# Mutating a nanobody against a DNA lyase

The target is DNA-(apurinic or apyrimidinic site) lyase from Cyanophyceae.

Target sequence: MIDLPSQAGTYCLVFSCSISSSVTIGKLGTYQVKPGYYYCYIGSAFGKGGLKSRINRHLQINKRNHWHLDYLRPHFTPVEIYYSTDTIKLECIWAKLLLEDKQSHIPIKNFGSSDCHCRTHLFYYTVRPQLNILKELIVISLT

Starting nanobody, numbered sequentially along the chain: DVQLVESGGGLVQPGGSLRLSCAASESIVSKYSMAWYRQGPGEQRELVAVIFIRGSTFYADSVKGRFTISRDNAKNMVYLLMSNLRPEDTAVYYCNRSVDAPWGQGTQVTVSS

The two are predicted to dock like this:
């Protein structure tokens, strides 16, 4: 179990991909997951349980699918966790910063962004990203 | 409880300027990221600008280049300097350190030709 704070906050999960497969993500459609890419998912945990509960839930494989990320999780290997306990919700700020990063790409529109005007909260990179562009972050390297 | 008092709003013509102020009842401005939000008629409250603990800033695209957030830690004040105002900037403006913290009454900005 990863030692994470129970406080509210914002997170960015970085995954590597080990297999190529076609994944149907609820009603969003089907996406081709590609090995060698790195996927970055941005979310927030300002509800019950905070960062610890939400991030550990996203890292579990054996679960009922609820979030868009859950459909992709079996194809991903967690490699890094970025988080902030800033009381300002940074989710849309971080999403905008990644959208403006020239090295990032959007695999699927509207992923995880139903409650905001962001195009997506899922990004991919063709090389392991350096996410220093994000504000107020703490990094946990898993690999 | 920390109380927040926004002031400096008013009626202004397009192209005009205003400076909004946010006074906190306790010494919190240096300890938290601080943000300005606005809410137009019938709209949800939206983020306008953030000043982070380390001093960097973030601005919504709709205001970038026209608005400047700043703070005075000694006076426990946060400011929003608004220039080149447009009718779409009409809203009630609020400052806060957290979406979960109590909101002040806000200050009305009306941009009308």
């Amino acid at each position: 179990m990863i030692d994470l704070p129970s406080q509210a906050g914002t997170y960015c999960l970085v995954f590597s991909c080990s297999i190529s497969s076609s994944v149907t993500i609820g009603k969003l459609g089907t996406y081709q997951v590609k090995p060698g890419y790195y996927y970055c998912y941005i979310g927030s945990a300002f509800g019950k349980g905070g960062l610890k509960s939400r991030i550990n839930r996203h890292l579990q494989i054996n679960k009922r699918n609820h979030w868009h990320l859950d459909y992709l999780r079996p194809h991903f290997t967690p490699v890094e966790i970025y988080y902030s306990t800033d009381t300002i919700k940074l989710e849309c700020i971080w999403a905008k910063l990644l959208l403006e990063d020239k090295q990032s790409h959007i695999p699927i529109k509207n992923f995880g962004s139903s409650d905001c005007h962001c195009r997506t909260h899922l990004f991919y990179y063709t090389v392991r990203p350096q996410l220093n562009i994000l504000k107020e972050l703490i990094v946990i390297s898993l690999t | 409880d920390v109380q927040l008092v926004e002031s400096g709003g008013g009626l202004v013509q397009p192209g005009g300027s205003l400076r909004l102020s946010c006074a906190a009842s306790e010494s919190i401005v240096s300890k938290y990221s601080m943000a300005w939000y606005r809410q137009g008629p019938g709209e949800q409250r939206e983020l306008v600008a953030v000043i982070f603990i380390r001093g960097s800033t973030f601005y919504a695209d709709s205001v970038k280049g026209r608005f400047t957030i700043s703070r005075d830690n000694a006076k426990n004040m946060v400011y929003l300097l608004m220039s080149n105002l447009r009718p779409e900037d009409t809203a009630v403006y609020y400052c806060n350190r957290s979406v979960d913290a109590p909101w002040g009454q806000g200050t009305q900005v009306t941009v009308s030709s």

Every structure and binding effect described here is a computed prediction, not a measurement.

## Candidate 1: F58Q

F58Q, in the binder's CDR2, is expected to hurt. Phe58 lies against target Ile93 and Lys96, whereas glutamine keeps only the Ile93 contact. The salt bridge from binder Asp61 to target Lys96 also disappears. The ring probably covers the nonpolar part of the lysine and helps position its charged tip. The starting design stays.

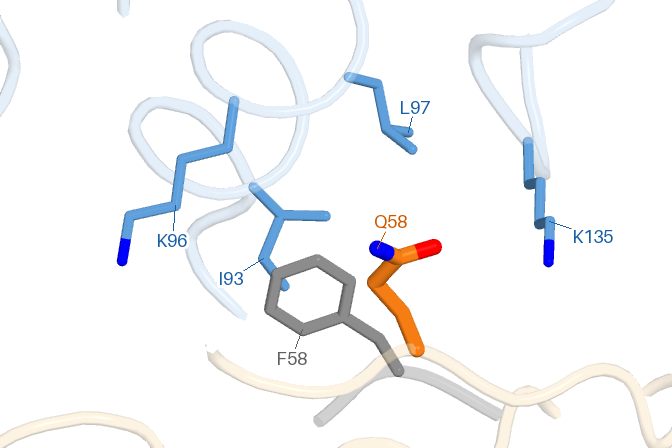
F58Q, with the old side chain in gray, the new one in orange, and target Ile93, Lys96, Leu97 and Lys135 in blue. These views use one predicted model apiece and draw its polar contacts as dashes; a bond that most other predictions lack is treated as absent in the text.

## Candidate 2: V99E

V99E, in CDR3, gives a better predicted binder. Valine grazes target Thr87, while glutamate grazes target Lys89, and binder Val50 gains contact with target Ile88. No salt bridge appears at position 99, but attraction between opposite charges can act at longer range and may explain the gain. This becomes the best design so far.

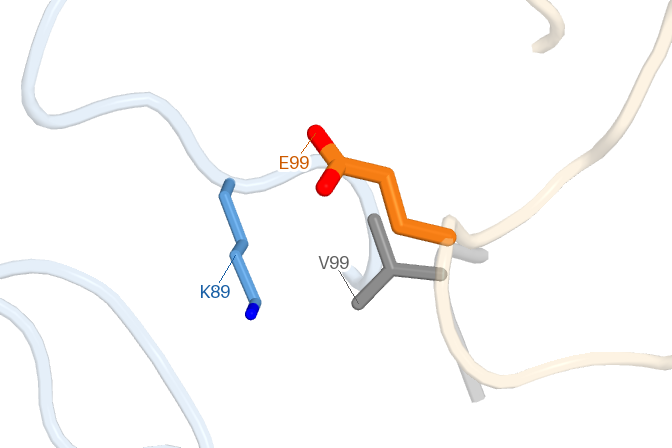
V99E beside target Lys89.

## Candidate 3: Y32F

Y32F, in CDR1, leaves predicted binding about the same and is not kept. Both rings rest against target Thr87. Phenylalanine is tyrosine without the hydroxyl, so that group seems to add little here.

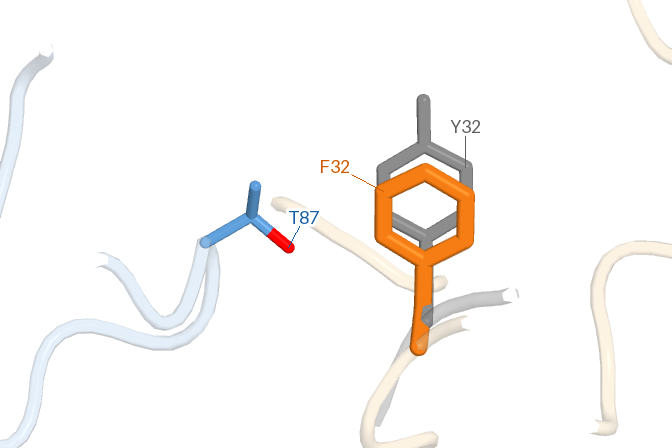
Y32F beside target Thr87.

## Candidate 4: R54K

R54K, in CDR2, is expected to make little difference. Arginine forms a salt bridge with target Glu136, which lysine only brushes. Either the retained positive charge is enough or the bridge is worth little, as is common where water competes for charged groups. Arg54 stays.

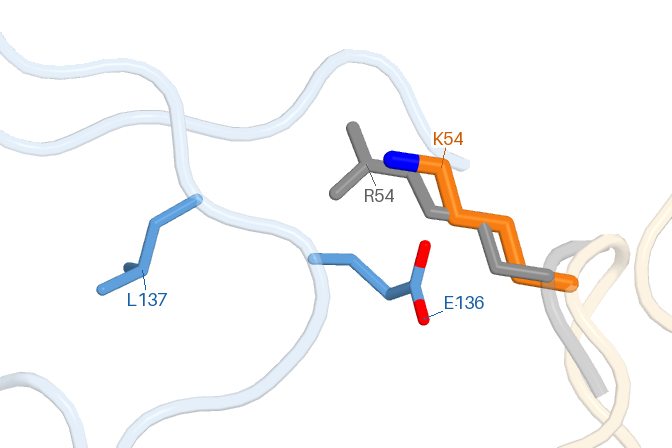
R54K with target Glu136 and Leu137.

## Candidate 5: F52D

F52D, in CDR2, makes a far poorer predicted binder and is dropped. Phe52 sits against target Leu90, Lys135 and Glu136. With aspartate, the nanobody cannot be placed reliably, so there are no new contacts to interpret. Losing a broad hydrophobic surface and bringing negative charge near target Glu136 are both plausible causes.

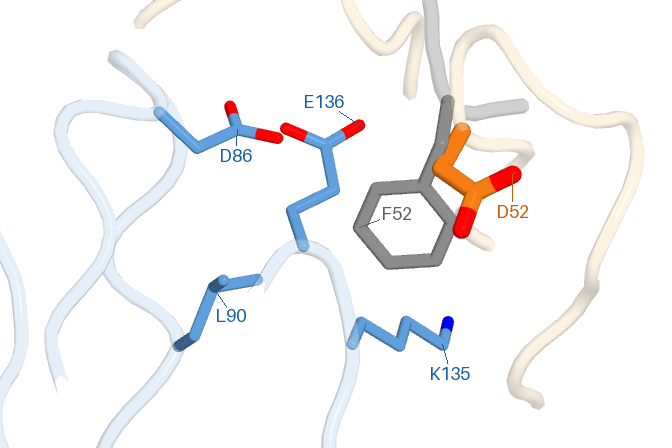
F52D with target Asp86, Leu90, Lys135 and Glu136.

## Candidate 6: N96P

N96P, in CDR3, is expected to hurt, so Asn96 stays. Asparagine only skims target Ile88, and proline makes no lasting contact. Elsewhere, target Thr87 loses both its contact with binder Tyr32 and its hydrogen bond with the backbone of binder Arg97. Proline restricts backbone geometry and may shift the loop.

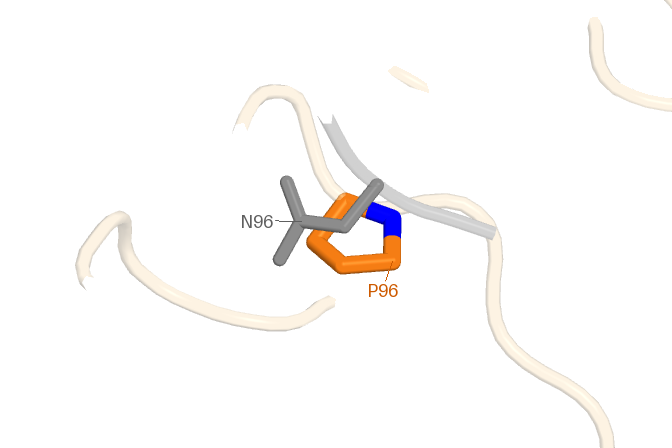
N96P, with no target residue near enough to be drawn.

## Candidate 7: Y59S

Y59S, in CDR2, is predicted to be roughly neutral and is not adopted. Tyrosine has only marginal contact with target Lys96, and serine has no persistent partner. A large ring apparently matters little to the interface when it hardly reaches the target.

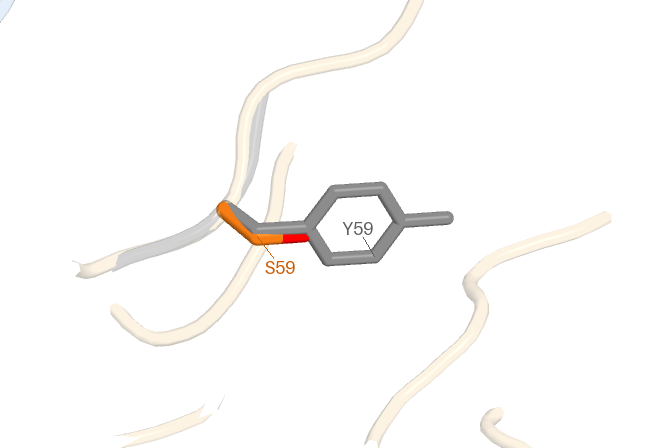
Y59S, with no target residue close enough to show.

## Candidate 8: V50F

V50F, in CDR2, is expected to hurt badly. Valine fits against target Ile88, and phenylalanine also reaches target Leu90, which binder Phe52 no longer contacts. Binder Arg54 trades its salt bridge with target Glu136 for packing and a backbone hydrogen bond, and the backbone of binder Ser56 bonds to that glutamate too. Despite the added contacts, the ring probably crowds a site that valine already fills. Val50 stays.

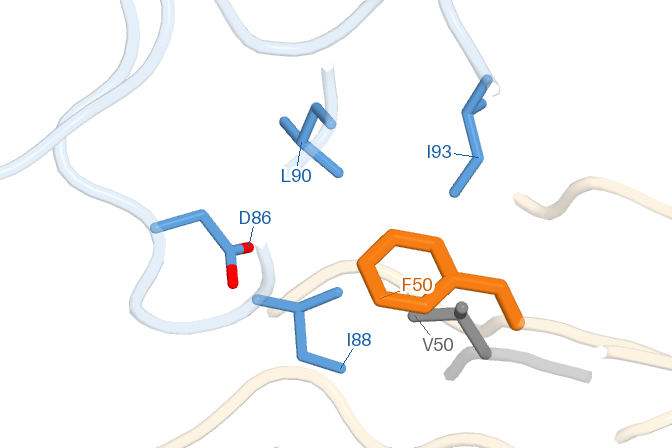
V50F among target Asp86, Ile88, Leu90 and Ile93.

## Candidate 9: E99K

With E99K, in CDR3, the nanobody is a poorer predicted binder. Glutamate's light contact with target Lys89 goes, lysine finds no stable partner, and binder Arg54 loses its salt bridge to target Glu136. Repulsion between the two lysines would fit the earlier gain from glutamate, which is retained.

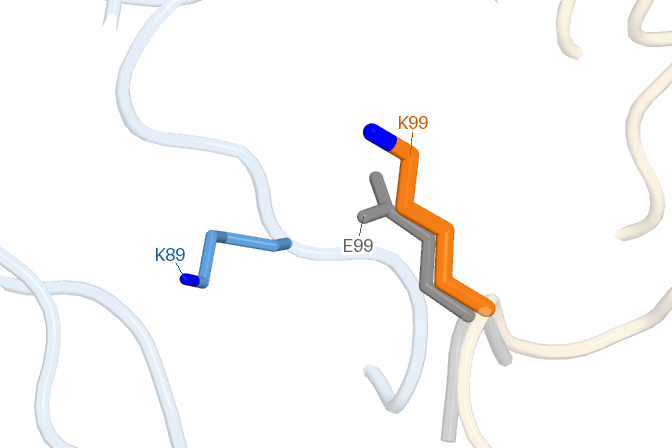
E99K beside target Lys89.

## Candidate 10: R97K

R97K, in CDR3, has little predicted effect and is set aside. Both residues hydrogen-bond to target Thr87 through their backbone, so the side chain need not be involved. The salt bridge between binder Arg54 and target Glu136 disappears without evident cost, suggesting that it is dispensable.

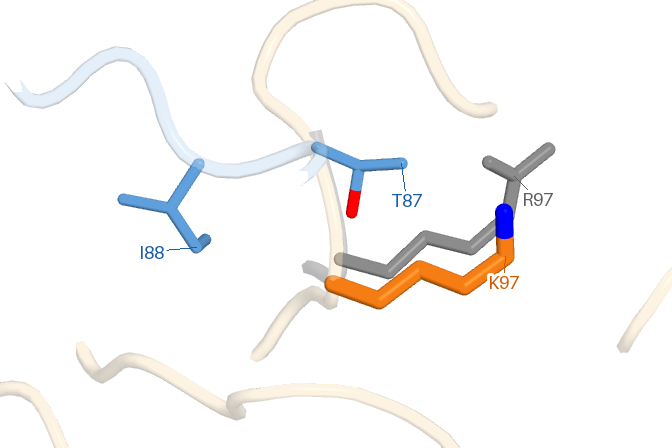
R97K with target Thr87 and Ile88.

## Candidate 11: E99D

E99D is expected to bind about as well as the best design so far. Aspartate makes fuller contact with target Lys89 than glutamate does. Binder Ser98 gains a hydrogen bond to the backbone of target Thr87, while binder Val50 loses contact with target Ile88. These shifts may cancel, and negative charge seems to matter more here than length. Glu99 stays.

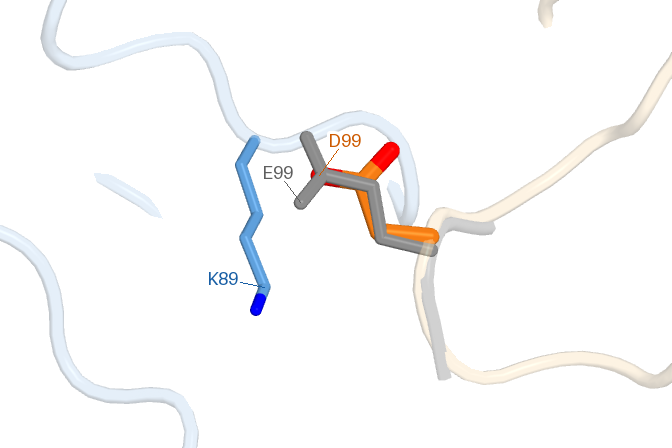
E99D beside target Lys89.

## Candidate 12: S56F

S56F, in CDR2, yields a poorer predicted binder and is discarded. Serine lightly touches target Lys135 and Glu136, whereas phenylalanine leans on target Leu137. Binder Glu99 gains a salt bridge with target Lys89, but binder Tyr32, Val50 and Phe52 lose contact with target Thr87, Ile88 and Lys135, respectively. Making room for the ring seems to disturb the wider fit.

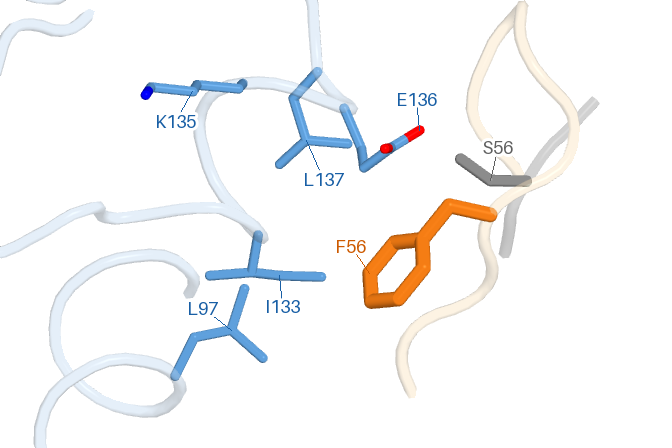
S56F with target Leu97, Ile133, Lys135, Glu136 and Leu137.

## Candidate 13: R97P

R97P, in CDR3, is expected neither to help nor to hurt, and Arg97 remains. The backbone hydrogen bond to target Thr87 survives, although binder Arg54 again loses its bridge to target Glu136. Proline has no backbone NH, so the bond presumably uses its carbonyl oxygen. Tolerance of proline can evidently differ between neighbors such as positions 96 and 97.

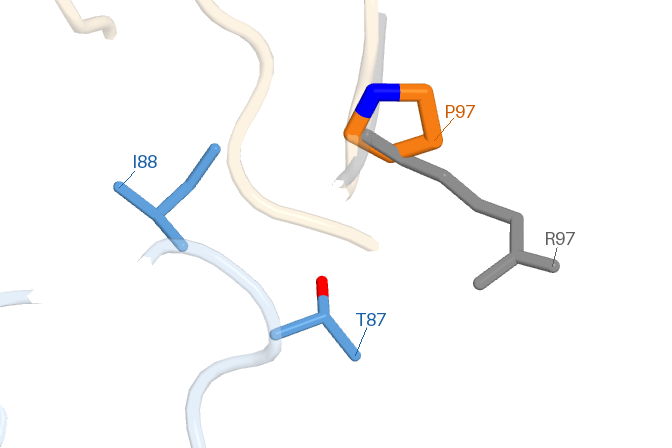
R97P with target Thr87 and Ile88.

## Candidate 14: S33R

S33R, in CDR1, produces a far poorer predicted binder and is rejected. Serine hydrogen-bonds to target Asp86, but with arginine no dependable binding arrangement emerges. Although arginine complements aspartate in charge, it may simply be too large for this site.

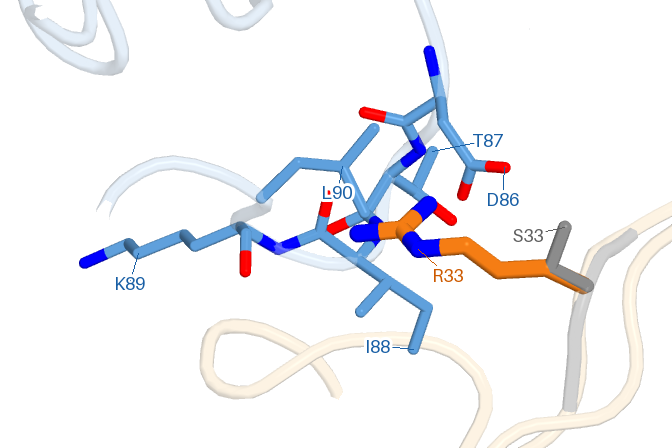
S33R laid onto the earlier design's pose, with target Asp86, Thr87, Ile88, Lys89 and Leu90.

## Candidate 15: A35F

A35F, in CDR1, is expected to hurt greatly. Alanine just reaches target Ile88, while phenylalanine contacts target Leu97 with the nanobody docked differently. The ring probably cannot fit in the original arrangement. Ala35 stays.

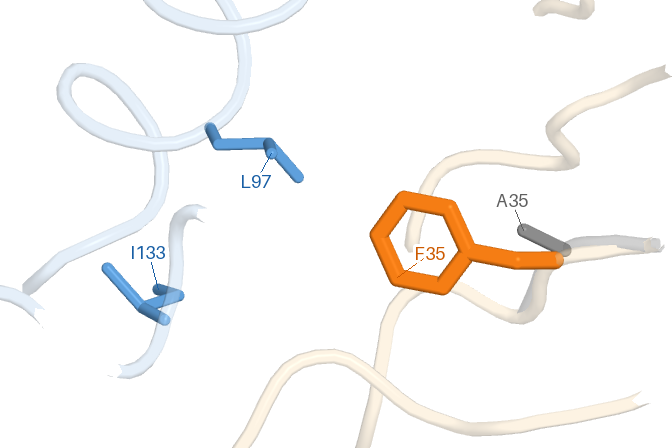
A35F with the old binder laid onto the new pose, beside target Leu97 and Ile133.

## Candidate 16: D100Y

D100Y, in CDR3, is expected to help. Aspartate makes only glancing contact with target Phe46 and Lys89. Tyrosine lies against both and hydrogen-bonds to the lysine, while binder Ser98 gains a hydrogen bond to the backbone of target Thr87. An aromatic ring with a polar tip appears to suit this mixed surface. The mutation joins V99E in the best design so far.

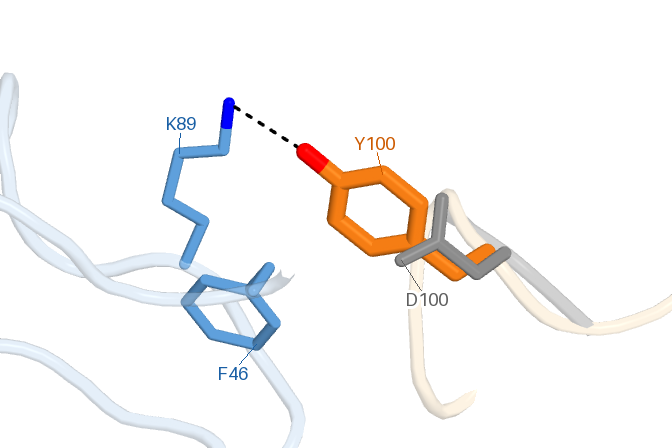
D100Y with target Phe46 and Lys89.

## Candidate 17: S98G

Predicted binding hardly changes with S98G, in CDR3, so Ser98 is kept. Serine contacts target Thr87 and hydrogen-bonds to its backbone, whereas glycine only skims Thr87 and neighboring Ile88. Binder Tyr100 loses its packing against target Lys89, and binder Ser33 gains contact with target Ile88. The contacts do not clearly explain why these losses cost so little.

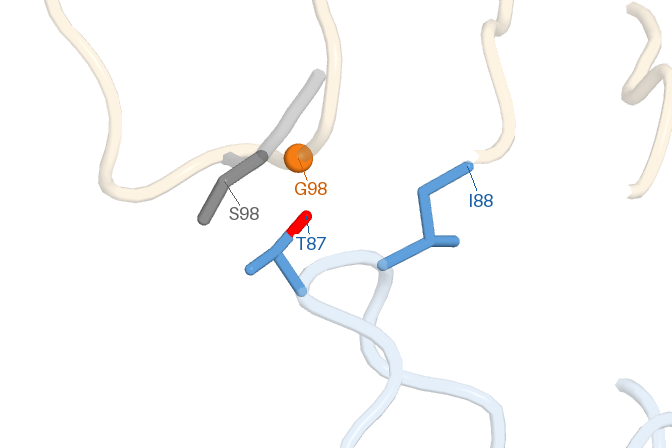
S98G with target Thr87 and Ile88.

## Candidate 18: S56G

S56G, in CDR2, makes a better predicted binder and is carried forward. Serine's faint contacts with target Lys135 and Glu136 go, and glycine has no consistent contact of its own. Nearby, binder Arg54 gains packing and a backbone hydrogen bond with target Glu136. A smaller, more flexible residue may let the loop settle closer, consistent with the harm from phenylalanine here.

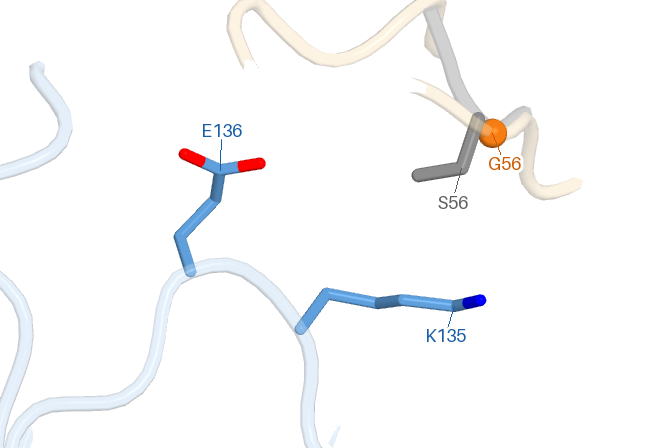
S56G with target Lys135 and Glu136.

## The final design

The best design overall combines V99E, D100Y and S56G. It is a far better predicted binder than the starting nanobody, and its interface is modelled with confidence.

Final sequence: DVQLVESGGGLVQPGGSLRLSCAASESIVSKYSMAWYRQGPGEQRELVAVIFIRGGTFYADSVKGRFTISRDNAKNMVYLLMSNLRPEDTAVYYCNRSEYAPWGQGTQVTVSS

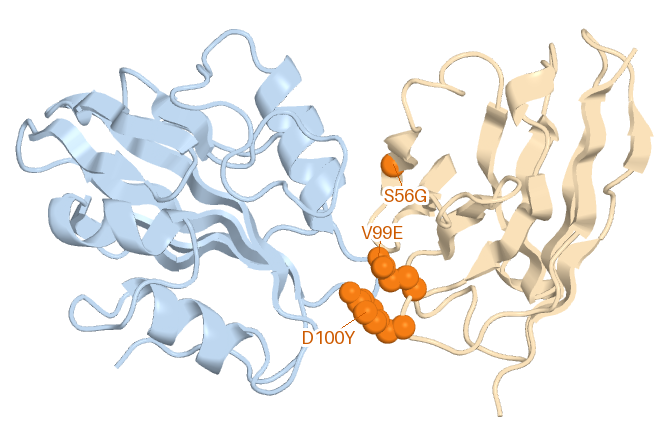
The final complex, with the target in pale blue, the binder in pale orange and the side chains that differ from the start as orange spheres.

## What this target wants from a binder

The predictions favor hydrophobic cover for target Ile88, Leu90 and Ile93, supplied by binder Leu47, Val50, Phe52 and Phe58. The rings at 52 and 58 are preferred to the polar replacements tried. Alongside them, binder Ser33 hydrogen-bonds to target Asp86, and binder Asp61 pairs with target Lys96.

In CDR3, they favor an acidic residue at 99 near target Lys89, tyrosine at 100 against target Phe46 and Lys89, and a backbone at 97 that can bond to target Thr87. In CDR2, glycine is preferred at 56. Binder positions 32, 54, 59, 97 and 98 tolerate the mutations tried.

They disfavor bulky side chains at binder positions 33, 35, 50 and 56, proline at 96 and positive charge at 99. Added bulk is expected to help where it reaches new target surface while leaving the existing fit intact.